# Mutating a minibinder against an HTH arsR-type domain-containing protein from Thermofilaceae

Target sequence: MIKVFIERALTPEDLIEARRIARLRKAYLEYEEEGEEPPMWIREEVPLEVARRLLSDKIVEIVEVLSSKKEYNITKLAEAVHRSPPNIHRDLVFLKKHRLLTFIDRGREKIPVLLFKRVVIEVQSHS

Starting binder sequence: NLDKKILKQLIRLLKKGKTLDWLTIIFYDDDDDDKPEYPPGDGDDDDLKKVRKKVIKLLEKAL

Backbone model:
Amino acid sequence: MIKVFIERALTPEDLIEARRIARLRKAYLEYEEEGEEPPMWIREEVPLEVARRLLSDKIVEIVEVLSSKKEYNITKLAEAVHRSPPNIHRDLVFLKKHRLLTFIDRGREKIPVLLFKRVVIEVQSHS
Amino acid sequence: NLDKKILKQLIRLLKKGKTLDWLTIIFYDDDDDDKPEYPPGDGDDDDLKKVRKKVIKLLEKAL
């Protein structure tokens, strides 16, 4: 049996949602009282179908390129993985849909940036 | 059978020798004290190549 989790950064949308949800607001206020910063990372379980596609050769290659310290716009990313920009766009949309990636808008260009720092795969051999 | 497809893909990626710094694999067994993790911790004495071989064997056993 396999479970897959993503450890990812909070997005601005996550912070807005936290302000609307009373339980998250309470947790945030407790951190302020103790002088601690709020958690910057969240851990979410992902469906196995999402994990399977994430681990495909094509998407792993994109992740490896974006994990480097170099900044890539969509054109440079496509060149780095030897695919056309429309071809990689489908994979980038998938990654964005599952909060694995976001785009930083710089007017003329968009910069894909990974939101996750780790993918955790738990393998259980017995029940 | 998504479990087996994921296990096979993990085996394939590890056999290619990719480091995959963003990927962590944790094994849970019935009270087995020897639970390898991939990759090993930064202060771990284990060689990455030895841990990779052990993890591949465990993934193949789970198929």

The site on this HTH arsR-type domain-containing protein combines a helical surface, running from target L48 to S67, with the strand from target K117 to Q124 and the nearby I2. The starting binder lays its first helix against the helical surface and pairs its first strand, residues 23 to 28, with the target strand. All structures and changes in binding described here are computed, and none is measured.

Each step makes one mutation in the reference, meaning the best design so far, which at first is the starting binder. A mutation is carried forward only if it improves predicted binding.

## 1. D30L

When D30L is applied, predicted binding persists unchanged. Binder D30 lies in the loop after the first strand and only grazes target H126. Leucine makes no lasting contact there, so it appears to have no surface to bury against. D30 stays.

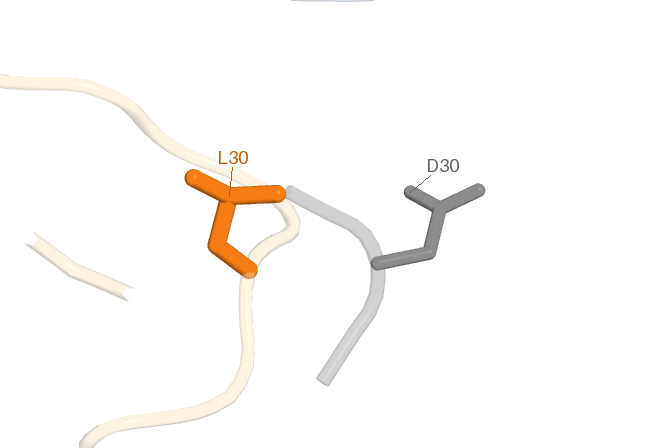
The D30L site, with the old binder laid onto the new pose and no target residue near enough to draw; close-ups show the old side chain in gray, the new in orange and target residues in blue. Dashes in these pictures mark polar contacts in a single prediction; only those that persist from model to model count as bonds in the text.

## 2. D29K

The D29K variant is predicted to bind the target about as well as the reference. Binder D29, in the same loop, brushes target S125, whereas lysine finds no stable partner. Reversing the charge seems to matter little this far out on the rim, and the mutation is dropped.

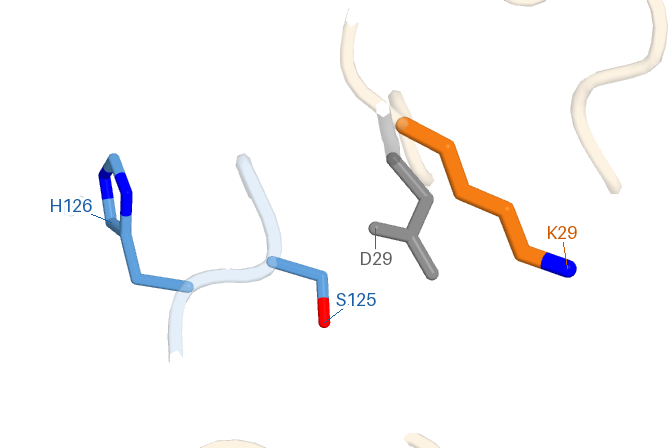
D29K beside target S125 and H126.

## 3. G17Y

The G17Y variant probably binds more strongly, according to the prediction. Binder G17, in the loop after the first helix, has no side chain to offer the target. Tyrosine packs against target V60 and E64, and the likely benefit is that its broad ring covers more of that helix.

Nearby contacts also shift. Binder Q9 trades its hydrogen bond to target D57 for one to the backbone of target R52, against which it also packs, and binder L13 reaches target L55. Binder K5 loses its packing on target R52, and binder K16 its salt bridge to target D57. The G17Y variant becomes the reference.

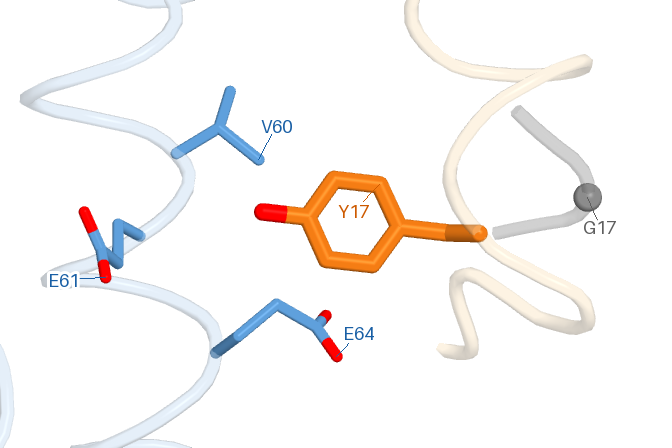
G17Y with target V60, E61 and E64.

## 4. K5R

K5R counts as neutral for predicted binding. Binder K5, on the first helix, makes only glancing contact with target R52. Arginine packs against that residue but also brings two positive charges close together, and the effects may cancel. K5 is retained.

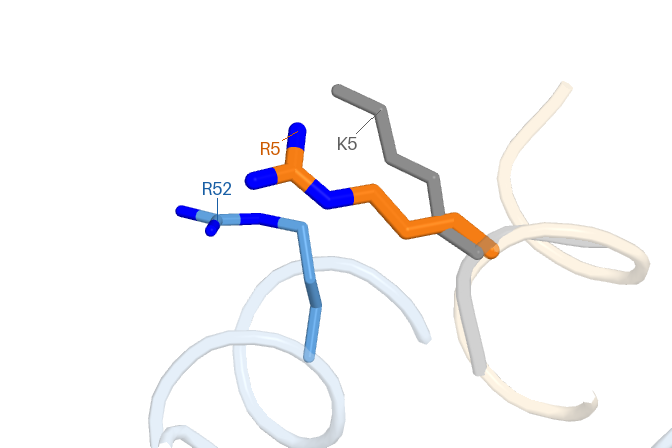
K5R next to target R52.

## 5. I26W

With I26W in place, modelled binding is essentially unchanged. Binder residue 26 pairs with target I121 and V123 through backbone hydrogen bonds, which both side chains allow. Tryptophan adds packing on target E122, but a large ring against a charged neighbor apparently earns little. The reference keeps I26.

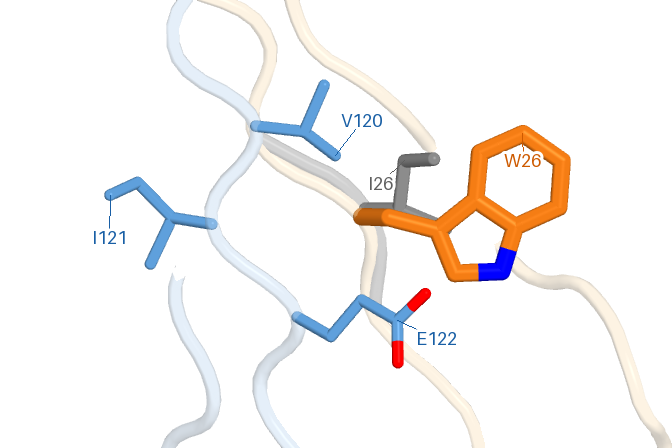
I26W alongside target V120, I121 and E122.

## 6. Y28Q

The Y28Q variant is expected to bind about as well as the reference. At the end of the binder strand, Y28 hydrogen-bonds to target E122 and packs on target E122 and Q124. Glutamine still packs on E122 but hydrogen-bonds to Q124 instead. Backbone pairing with target V123 and S125 survives, which suggests that the ring is dispensable. The mutation is not kept.

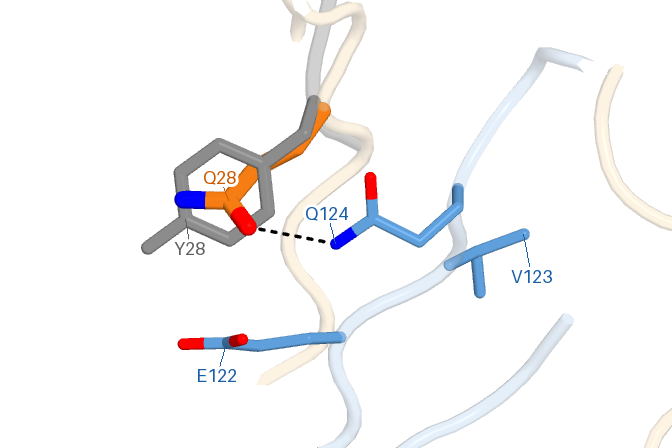
Y28Q with target E122, V123 and Q124.

## 7. D29E

The D29E variant is predicted to bind as strongly as the reference. Glutamate lengthens this loop side chain by one carbon, yet still only skims target S125. On the binder's first helix, K5 regains packing on target R52, while L2 and Q9 lose some contacts. These distant shifts have no evident net effect, and D29 remains.

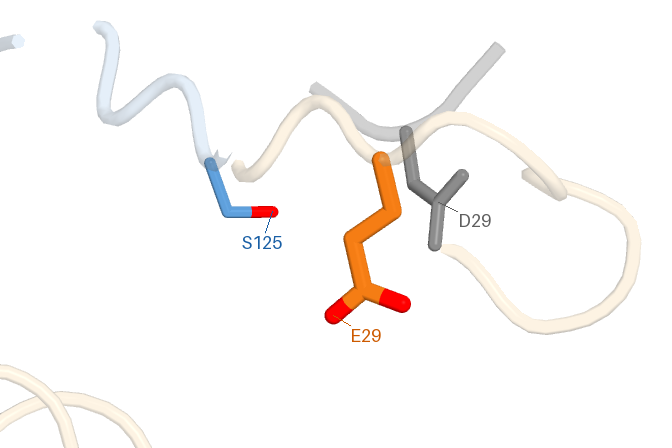
D29E near target S125.

## 8. Y28R

Y28R also comes out neutral for computed binding. Arginine forms a salt bridge with target E122 in place of the tyrosine's hydrogen bond and packing, while the backbone remains paired with target V123 and S125. The charges are complementary, but the new pair may simply repay what the ring gave up. Y28 stays.

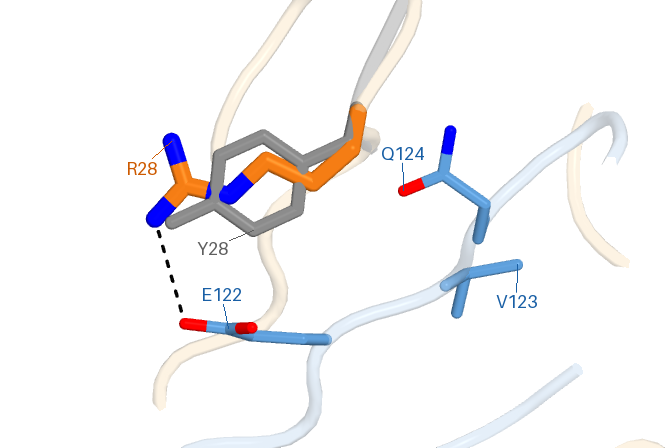
Y28R with target E122, V123 and Q124.

## 9. T24V

When T24V is applied, the predicted hold on the target is much the same. Valine is nearly the shape of threonine and, like it, branches at the β-carbon, a feature that suits strands. Both pack on target R118 and V120 and pair through the backbone with target V119 and I121. A few contacts shift elsewhere, but the hydroxyl appears unnecessary in this reference. T24 is retained.

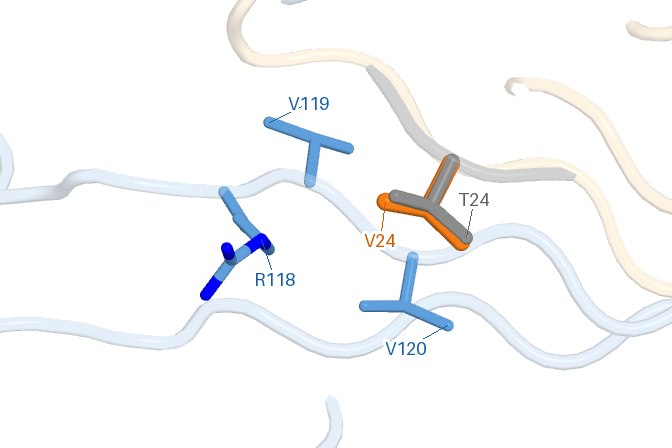
T24V opposite target R118, V119 and V120.

## 10. P39D

The P39D variant is predicted to bind the target better. Binder P39 lies in a loop beyond the first strand and has no steady contact with the target. Aspartate forms a salt bridge with target R118, and binder I26 gains packing on target V120.

The likely advantage is that an idle position now supplies a complementary charge without giving up a contact, although removing proline may also free the loop. The design carrying G17Y and P39D becomes the reference.

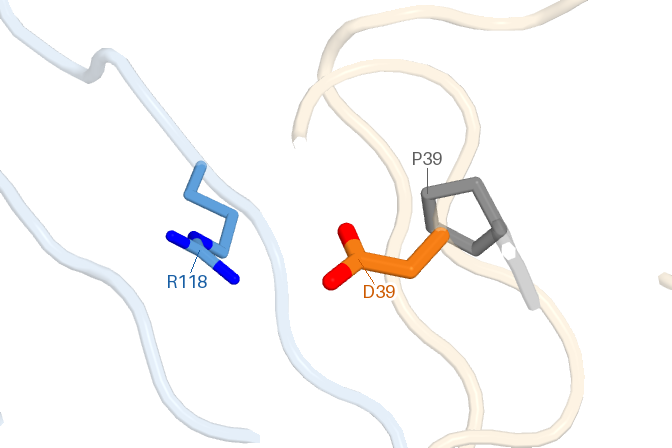
P39D and target R118.

## 11. D30N

The D30N variant probably binds as strongly as the reference in the model. Asparagine removes the charge and loses the faint contact with target H126. Binder D29 gains a hydrogen bond to target S125, while binder Y28 loses its backbone pairing with that residue. As with leucine, position 30 seems to contribute little, and the mutation is dropped.

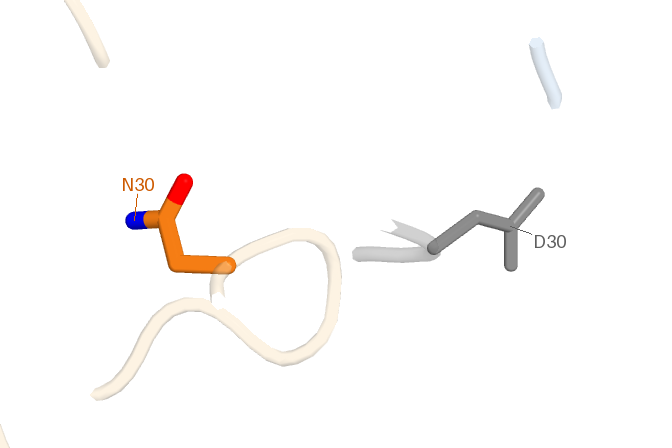
The D30N site, with the old binder laid onto the new pose and no target residue close enough to appear.

## 12. Y28K

Y28K is neutral for predicted binding. Lysine packs on target E122 and replaces the tyrosine's hydrogen bond with a salt bridge, while binder K5 comes close to the like charge of target R52. Tyrosine, glutamine, arginine and lysine all preserve backbone pairing with target V123 and S125, and all fare alike. The main chain therefore seems to matter more than the side chain here. Y28 remains.

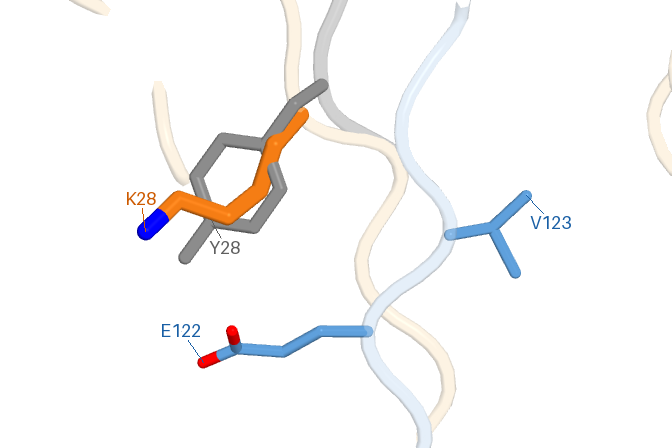
Y28K with target E122 and V123.

## 13. I25W

When I25W is applied, modelled binding weakens. Binder I25 packs from the strand onto target I121, and tryptophan does the same without gaining another partner. Binder I26 picks up target E122. On the helix, binder Q9 leaves target R52 for target D57, and binder K5 nears the like charge of target R52. The bulky ring may disturb how helix and strand sit together, though the local contacts alone do not explain the loss. I25 stays.

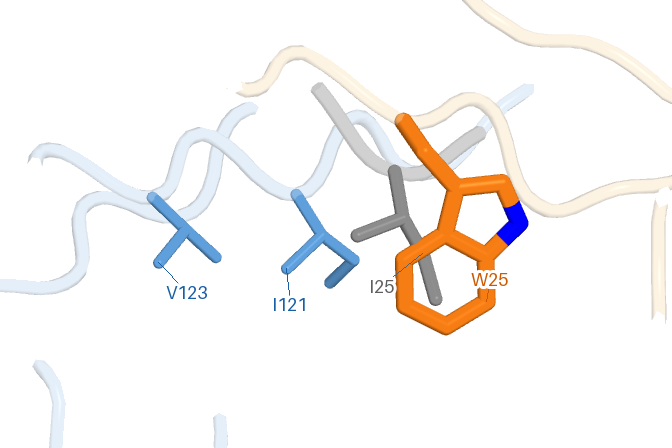
I25W with target I121 and V123.

## 14. W22Q

The W22Q variant is predicted to bind the target far worse. Binder W22, just before the strand, packs against target L55, V60, V63, F116 and V119 and hydrogen-bonds to target E64. It thus fills a hydrophobic hollow between the target's helices and strand.

Glutamine keeps the backbone pairing with target V119, hydrogen-bonds to target S67 and the backbone of target F116, and packs on target K117. However, it vacates the hollow, and binder L2 and Q9 lose contact with target R52. The new polar contacts apparently cannot replace the buried indole ring. W22 is retained.

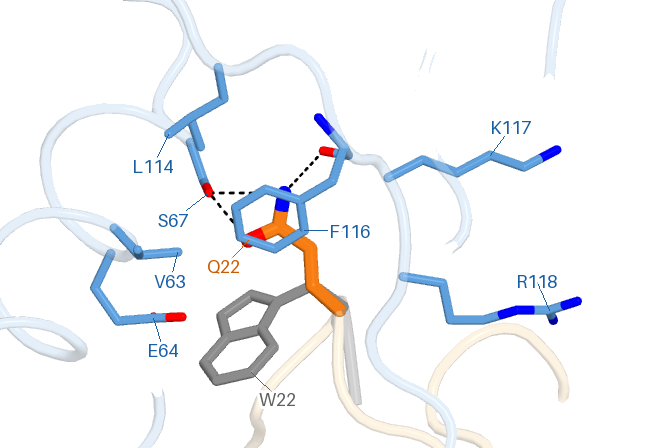
W22Q among target residues including V63, E64, S67, F116 and K117.

## 15. L7N

The L7N variant is expected to bind less strongly. From the first helix, binder L7 packs on target I2 and V123, whereas asparagine only grazes I2. Binder L2 also loses target R52, and binder I26 loses target V120. A shorter, polar side chain is probably a poor match for this nonpolar patch, and the reference keeps L7.

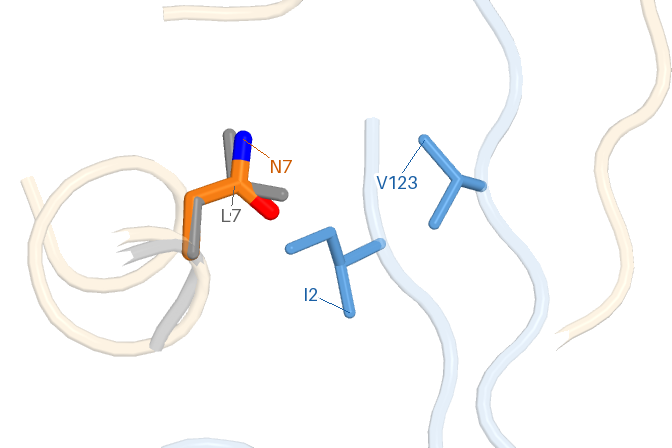
L7N with target I2 and V123.

## 16. L23D

L23D brings a large loss in predicted binding. Binder L23 begins the strand and packs on target V119 and I121. With aspartate, the complex cannot be modelled with confidence, so no new contacts can be described. Burying a carboxylate against these hydrophobic residues would be costly, which is a plausible cause. The mutation is discarded.

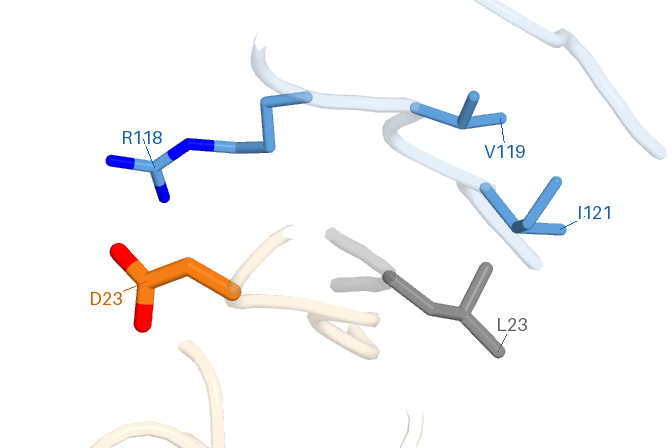
The L23D variant laid onto the earlier design's pose, with target R118, V119 and I121.

## 17. L23T

When L23T is applied, computed binding weakens sharply. Threonine loses the leucine's packing on target I121 and hardly reaches target V119. Binder L2 and Q9 also let go of target R52, with Q9 turning to target D57. Threonine is uncharged and suits strands, so charge alone cannot account for both results at position 23. The position appears to need leucine's nonpolar reach, and L23 stays.

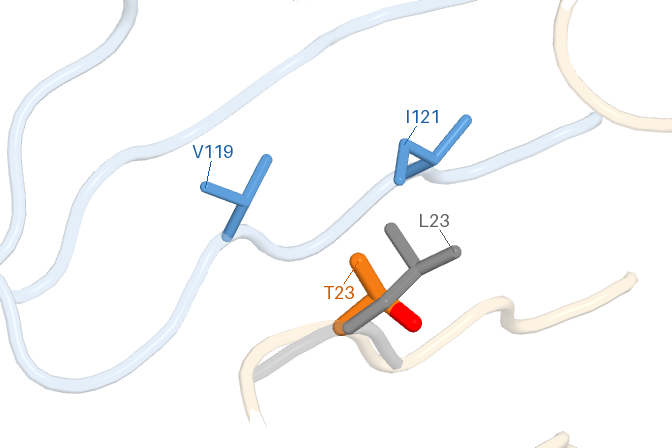
L23T opposite target V119 and I121.

## 18. L13F

The L13F variant is predicted to bind the target far worse. Binder L13 packs from the first helix onto target L55 and V60. Phenylalanine keeps those partners and also touches target S56 and D57. Elsewhere, binder Q9 loses packing on target R52, binder L10 loses target L55, and binder Y28 loses its hydrogen bond to target E122. The larger, rigid ring may prop the helix away from its seat, so that extra local contact costs a close fit elsewhere. L13 is retained.

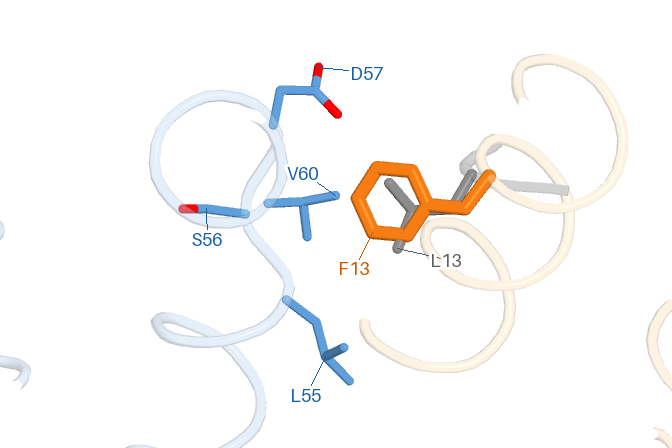
L13F with target L55, S56, D57 and V60.

## The final design and what the target favors

The best design carries G17Y and P39D. It is predicted to bind better than the starting binder, and its interface is modelled with confidence.

Final binder sequence: NLDKKILKQLIRLLKKYKTLDWLTIIFYDDDDDDKPEYDPGDGDDDDLKKVRKKVIKLLEKAL

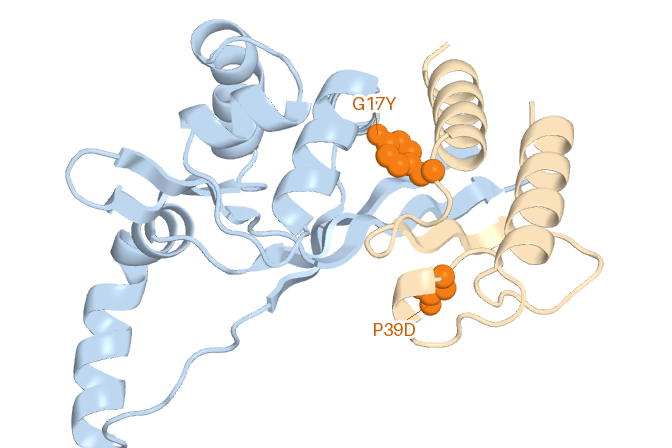
The whole final complex, with the target in pale blue, the binder in pale orange and the side chains that differ from the start as orange spheres.

The predictions favor a closely fitted hydrophobic center. Binder position 22 calls for a large aromatic side chain, here tryptophan, in the hollow around target L55, V60, V63, F116 and V119. Leucine suits binder position 23 against target V119 and I121, position 13 against target L55 and V60, and position 7 against target I2 and V123. Isoleucine suits position 25 against target I121.

Around this center, the models retain backbone pairing with the target strand and reward new contacts from idle loop positions: tyrosine at binder 17 over target V60 and E64, and aspartate at binder 39 facing target R118. Binder positions 5, 24, 26, 28, 29 and 30 tolerate the substitutions tried but gain nothing from them, even when a salt bridge forms. The predictions argue against smaller, polar side chains at binder positions 7, 22 and 23, and against bulky aromatic rings at 13 and 25.